The starting design was a 114-residue nanobody directed at an ArnR1-like winged helix-turn-helix domain-containing protein from Thermoprotei.

Target sequence: MDKRSNSISIDLNVIFRILDVISDQQPHIVNEITAKAGLSKATAVKYIPLLELLGLVEIRGRKPKRVLITEKGLRIYTEMLKLYGLLGIQVP

Starting design: QVQLVESGGGLVQAGGSLRLSCAASGSRHRFFEMGWYRQAPGKQRELVAAIDIFDNPEYADSVKGRFTLSRDNAKNTVYLQMNSLKPEDTAVYYCNVEYAGSYWGQGTQVTVSS

In silico complex, binder last:
Amino acid sequence: MDKRSNSISIDLNVIFRILDVISDQQPHIVNEITAKAGLSKATAVKYIPLLELLGLVEIRGRKPKRVLITEKGLRIYTEMLKLYGLLGIQVP
Amino acid sequence: QVQLVESGGGLVQAGGSLRLSCAASGSRHRFFEMGWYRQAPGKQRELVAAIDIFDNPEYADSVKGRFTLSRDNAKNTVYLQMNSLKPEDTAVYYCNVEYAGSYWGQGTQVTVSS
């Protein structure tokens, strides 16, 4: 009997794209984020709750849900920018 | 690409004031740092003032109390108000922004005559 679980991978470029859209620290609705970040709806449904769990975003309201970047989220966003700069590659 | 447009330099008598501005274009994103550096002839480029993504400013000791940095996030523009200018402030002033990489303006000359 094989107890091996499926691996879960996290695409850091997806995280960056979401944080980049909301980096202005204004409330954004999920459909706006999805469109501006160039994500499928399935991807956004997976990642936005993950970002809330990690403390990178705060979700307000329900009709519609509004997403705000947290202080931790801005800090992570800044570190990602520094990494892209050190690598000398374009941001996703 | 980030392109920087600097303005506001010139010649001024000691005790006078100047206001530098730098507009960053070509990016819709928040820069995690924006500010000004200066370089006098024969000296290394030094920080004058910078503001981080949390709007916390930092100033060189030599300009504290005389220079004020402010930022308009909607315009991606940073301003340096320079009051009580001294001949020692004479330098080329460079706008700097940090994003994914460091970007620099062409520089603007500030000359303070005694």

Residues are numbered sequentially along each chain, without an antibody numbering scheme. All structures and binding changes were computed, and none was measured.

The binder sat against a largely helical surface. In CDR1, H29 hydrogen-bonded to target D20, R30 lay against target loop residues S23 and D24, and F32 rested on target T78, L81 and K82. In CDR2, I53 touched target L74 and Y77, and F54 covered target E71, L74 and R75. Y99 of CDR3 met target L81 and V91. Each variant was built on and compared with the template, the best design up to that point.

## Variant 1: F32G, F54D, Y99K

Three aromatic residues were replaced: F32 on target T78, L81 and K82, F54 on target E71, L74 and R75, and Y99 on target L81 and V91. Predicted affinity declined sharply, and the starting design remained the template. The variant could not be placed reliably on the target. Removing the rings probably stripped away much of the nonpolar interface while putting charges beside the target's leucines.

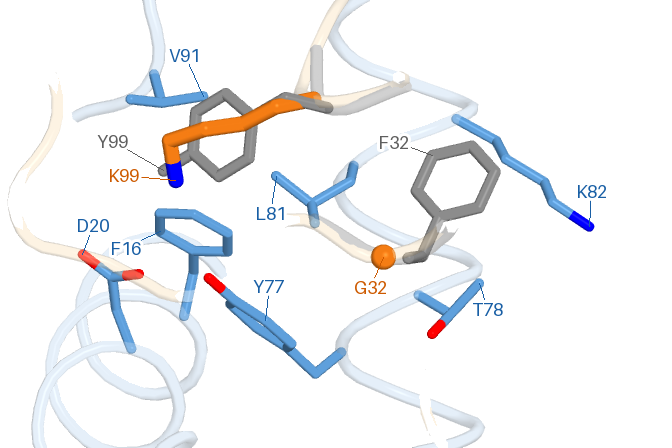
Y99K and F32G, laid onto the earlier design's pose, near target F16, D20, L81 and V91, with old side chains in gray, new ones in orange and target residues in blue. Here and below, any dashes link polar atoms that lie close in one sampled model; some don't hold up in repeat predictions, and the text doesn't count them.

## Variant 2: R30Y, I53Y, Y99A

R30 had lain against target S23 and D24, I53 against target L74 and Y77, and Y99 against target L81 and V91. Following these changes, the binder was predicted to bind far more weakly, and they were discarded. No dependable binding mode emerged. The new tyrosines may have fitted poorly while alanine left target L81 less covered, but the effects could not be separated.

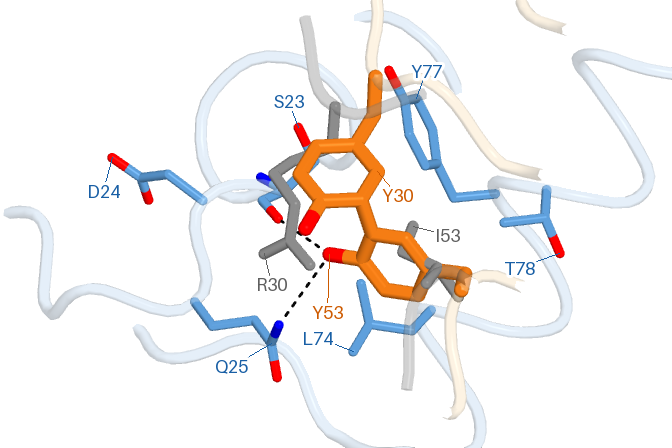
R30Y and I53Y beside target S23, D24, L74 and Y77.

## Variant 3: F32Y, F54L, E58K

F32Y added a hydroxyl to the ring on target T78, L81 and K82, and F54L shrank the side chain on target E71, L74 and R75. E58K reversed a CDR2 charge that had no stable contact. The set was expected to strengthen the complex and became the template.

Y32 kept the same partners, L54 retained target E71 and L74 but not R75, and K58 stayed off the interface. Both contact positions could still bury nonpolar surface, which probably explains why they were tolerated. The contacts did not reveal the source of the gain.

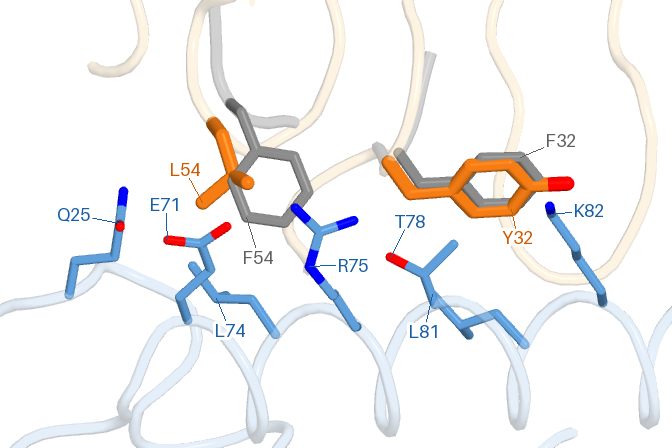
F32Y and F54L with target E71, L74, R75, T78, L81 and K82.

## Variant 4: G101Q

G101 in CDR3 had only grazed target G85. Carrying glutamine there, the binder was predicted to bind about as well as the template, which was retained. Q101 hydrogen-bonded to target Q90, and binder A100 shifted from target Y84 to V91. A hydrogen bond at the rim competes with water and may have added little.

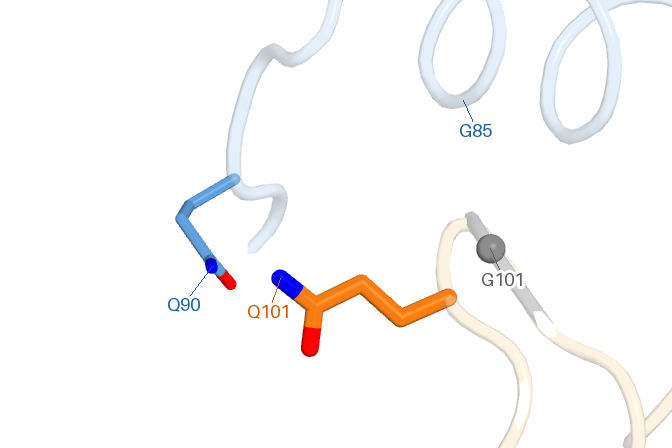
G101Q near target G85 and Q90.

## Variant 5: Y32R, L54F, Y99W

These changes put arginine in place of the ring on target T78, L81 and K82, restored phenylalanine at target E71 and L74, and enlarged the ring on target L81 and V91. Computed affinity fell, and the template stood.

R32 kept the old partners, F54 traded target E71 for R75, and W99 added a hydrogen bond to target Y77 while keeping its packing. Binder A100 lost target Y84. A positive charge beside target K82 was one plausible cost, although it was not tested alone.

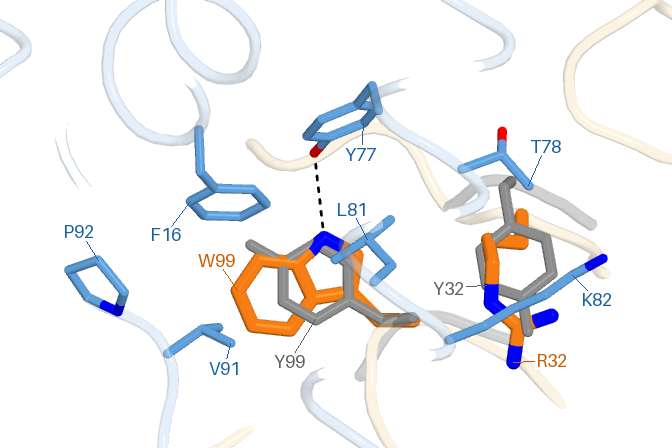
Y99W and Y32R among target Y77, T78, L81, K82 and V91.

## Variant 6: Y32P, I53E, Y99R

Y32 and Y99 had both covered target L81, while I53 had rested on target L74 and Y77. After their replacement, modelled binding was much weaker, and the variant was dropped. Its position on the target was uncertain. Charges at positions 53 and 99 probably suited these nonpolar surfaces poorly, and proline may have distorted CDR1.

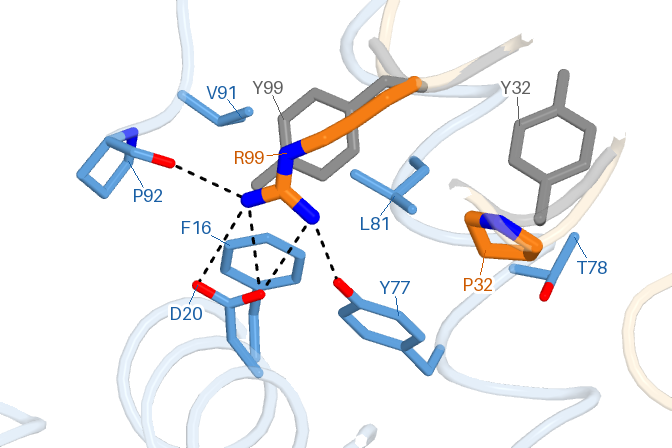
Y99R and Y32P near target D20, T78, L81 and V91.

## Variant 7: Y32N, L54V, Y99I

Smaller side chains replaced Y32 on target T78, L81 and K82, L54 on target E71 and L74, and Y99 on target L81 and V91. The changes were expected to weaken the complex greatly and were not kept. No reliable complex was obtained. Valine and isoleucine preserved nonpolar character, but shortening all three side chains may have left too little surface in contact.

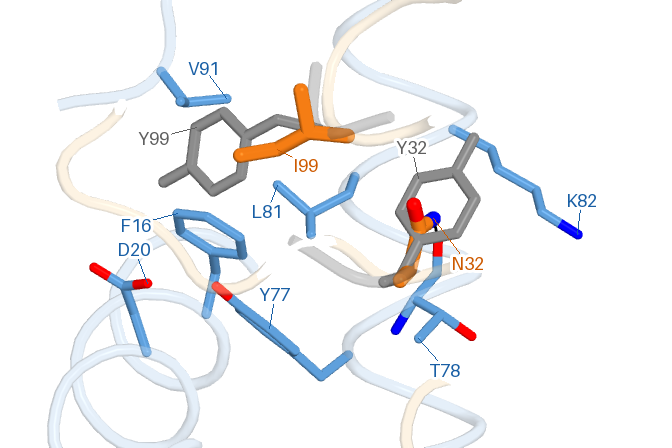
Y99I and Y32N beside target T78, L81, K82 and V91.

## Variant 8: L54F, Y99T, A100P

L54 had contacted target E71 and L74, Y99 target L81 and V91, and A100 in CDR3 target Y84. Carrying the three changes, the binder was predicted to bind far worse than the template, which stayed in place.

F54 added target R75, T99 made no lasting contact, and P100 moved onto target L81 and V91. Binder H29 gained target F16 and V91, while R30 lost its packing against target S23. The contacts did not explain so large a decline, though proline may have constrained CDR3 unfavorably.

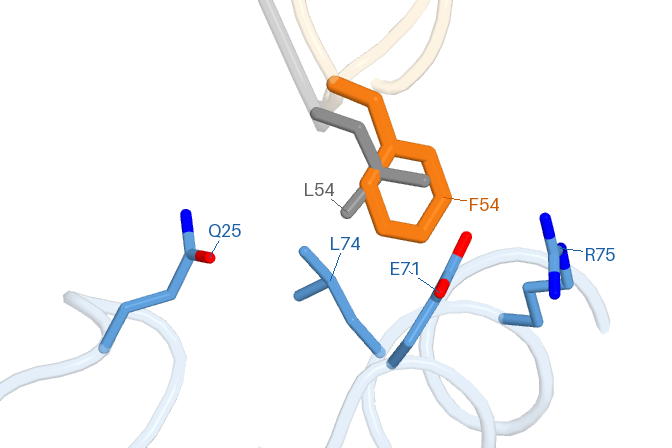
L54F with target Q25, E71, L74 and R75.

## Variant 9: L54R, Y99M, A100L

The same positions were changed, removing L54 from target E71 and L74, Y99 from target L81 and V91, and A100 from target Y84. Predicted affinity dropped steeply, and the template was unchanged. The variant found no convincing placement. Arginine could have been repelled by target R75, or leucine could have crowded target Y84.

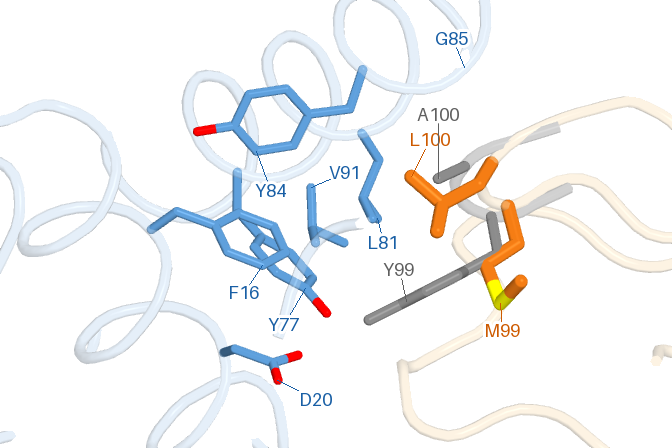
A100L and Y99M near target L81, Y84, G85 and V91.

## Variant 10: Y32Q, G101P

Y32 had rested on target T78, L81 and K82, and G101 had lain just within reach of target G85. Following these changes, computed binding was far weaker, and neither was carried forward. The binding mode was again unresolved. Glutamine lacks a flat face to lay against the helix, and proline restricts a backbone that glycine leaves flexible, so either could have been responsible.

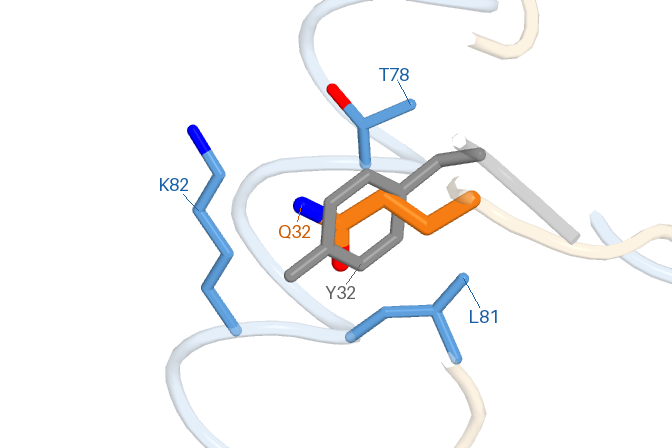
Y32Q beside target T78, L81 and K82.

## Variant 11: D55G

D55 in CDR2 had no persistent contact with the target. Its replacement was expected to weaken the complex, so aspartate was kept. G55 also made no contact, and binder H29 gained target V91, which did not account for the loss. Aspartate may have helped shape the loop that presents positions 53 and 54.

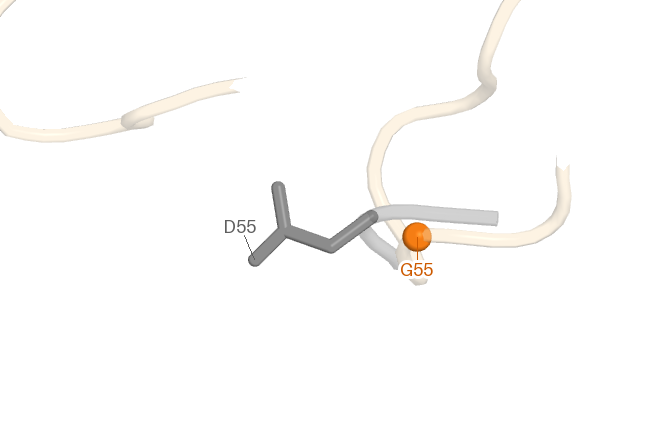
D55G, with no target residue close enough to be drawn.

## Variant 12: Y99T

This change alone removed the ring from target L81 and V91. Carrying it, the binder was predicted to bind better, and the variant became the template.

T99 only brushed target L81, and binder A100 lost target Y84, but binder H29 now packed against target F16, L81 and V91. The smaller side chain apparently let the histidine settle into this nonpolar patch. The result also suggested that the decline in variant 8 came from L54F, A100P or their combination with threonine.

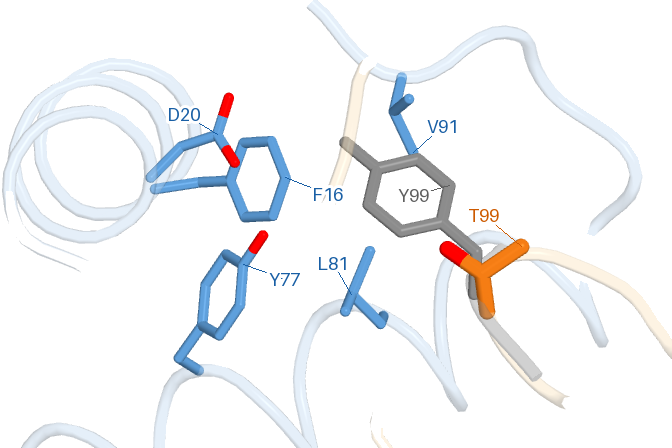
Y99T among target F16, D20, Y77, L81 and V91.

## Variant 13: I53L, G101Q

I53L moved the branch point of the side chain on target L74 and Y77, and G101Q again replaced the glycine near target G85. Predicted affinity improved, and both changes entered the template.

L53 kept both partners and added a backbone hydrogen bond to target Q25, while Q101 had no stable contact. Binder R30 packed against target D24 and hydrogen-bonded to the side chain of target S23 instead of its backbone. Since G101Q had been neutral earlier, leucine was the likelier contributor, though it was not isolated.

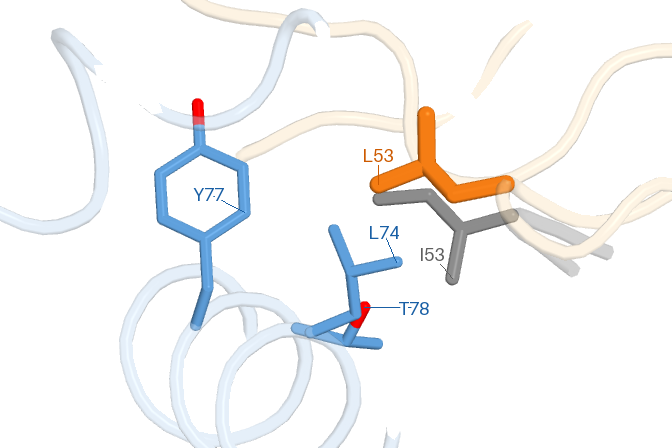
I53L against target L74, Y77 and T78.

## Variant 14: R30S, L54K

R30 had packed against target S23, D24 and Y77, with hydrogen bonds to S23 and, through its own backbone, to Y77. L54 had touched target E71 and L74. With both replaced, the binder was predicted to bind more weakly, and the template was retained.

S30 preserved the hydrogen bonds but lost the packing on target S23 and D24. K54 touched only target L74 and formed no salt bridge with E71. Reduced packing at either position could have caused the decline.

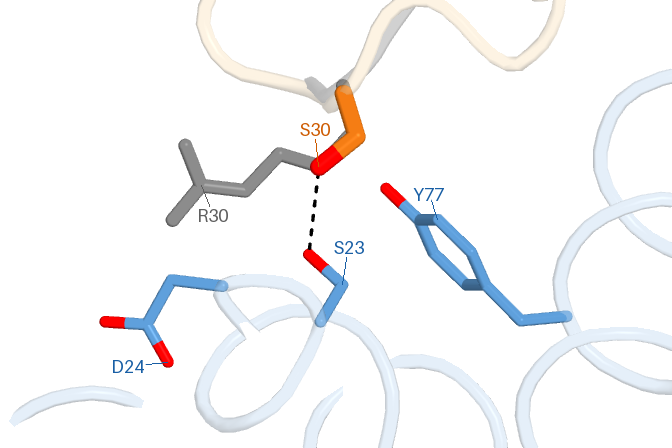
R30S near target S23, D24 and Y77.

## Variant 15: T99Y

Tyrosine returned in place of T99, which had made only slight contact with target L81. The change was expected to weaken the complex and was not adopted. Y99 covered target L81 and V91 and hydrogen-bonded to target D20, but binder H29 lost target F16, L81 and V91. This mirrored variant 12 and suggested that the two rings competed for one patch.

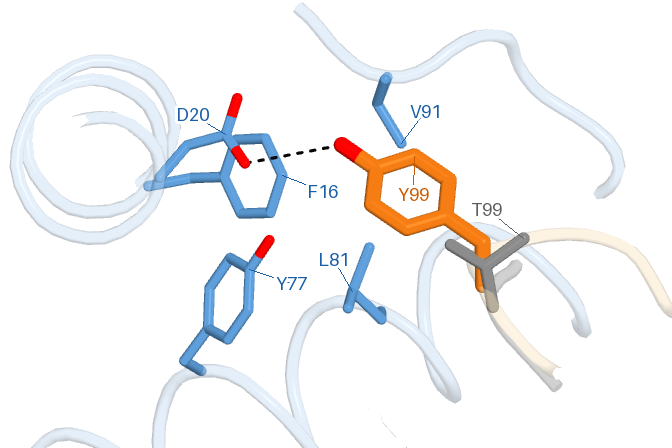
T99Y with target F16, D20, Y77, L81 and V91.

## Variant 16: H29G, P57E, T99Y

T99Y, at the edge of target L81, was combined with removal of H29, which had packed against target F16, D20, L81 and V91 and hydrogen-bonded to D20. P57E altered a CDR2 residue with no lasting contact. Carrying all three, the binder was predicted to bind better, and it became the template.

Y99 made the same contacts as in variant 15. G29 hydrogen-bonded to target D20 through its backbone, and binder R28 gained a salt bridge to the same aspartate. R30 now bonded to target S23 through its backbone and lost its packing on target Y77. Removing histidine probably made room for tyrosine and let CDR1 close around target D20. E57 stayed off the interface, but an indirect contribution could not be excluded.

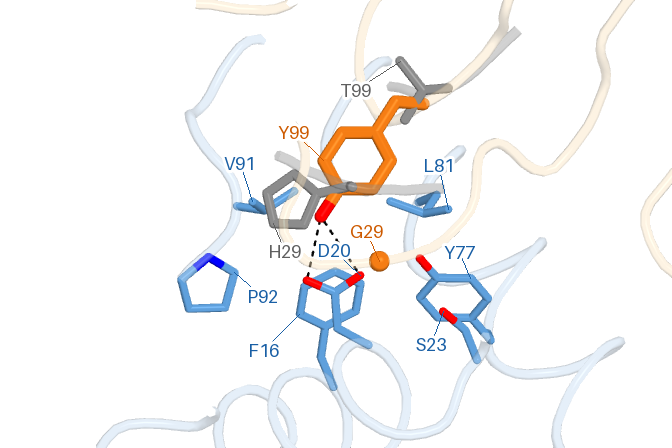
H29G and T99Y among target F16, D20, S23, L81 and V91.

## The resulting design

Variant 16 was the best design overall, with a confidently modelled interface and predicted binding far stronger than at the start. It carried H29G, F32Y, I53L, F54L, P57E, E58K and G101Q, with position 99 back to tyrosine.

Final sequence: QVQLVESGGGLVQAGGSLRLSCAASGSRGRFYEMGWYRQAPGKQRELVAAIDLLDNEKYADSVKGRFTLSRDNAKNTVYLQMNSLKPEDTAVYYCNVEYAQSYWGQGTQVTVSS

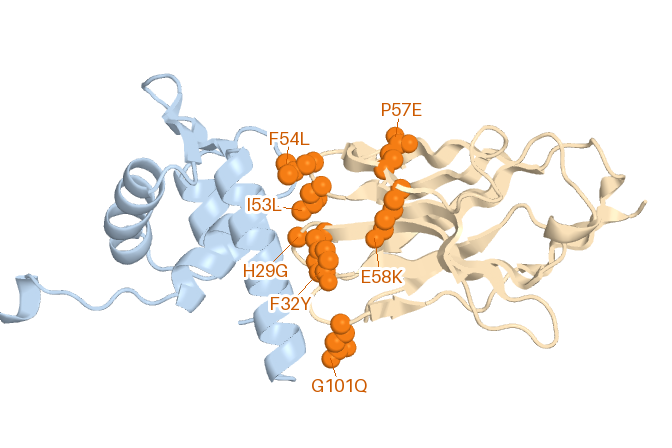
The whole final complex, with the target in pale blue, the binder in pale orange and side chains that differ from the start as orange spheres.

## What the target favored

The predictions favored nonpolar cover along the target helix from E71 to K82: an aromatic ring at binder position 32 on target T78, L81 and K82, and leucines at positions 53 and 54 around target L74. Target L81 and V91 were best served by a ring from either position 29 or 99, with a small residue at the other. Glycine at 29 with tyrosine at 99 was the pairing in the best design.

Polar contacts centered on target D20, which engaged binder R28, the G29 backbone and Y99, even though R28 also lay near the like-charged target R17. Binder R30 covered target S23 and D24 and bonded through its backbone to target S23 and Y77.

The predictions disfavored large rings at both 29 and 99, and glycine in place of binder D55. Variants that lost the ring at 32, put a charge at 53, 54 or 99, or introduced proline into CDR1 or CDR3 also fared worse, although those changes were only tested in combinations.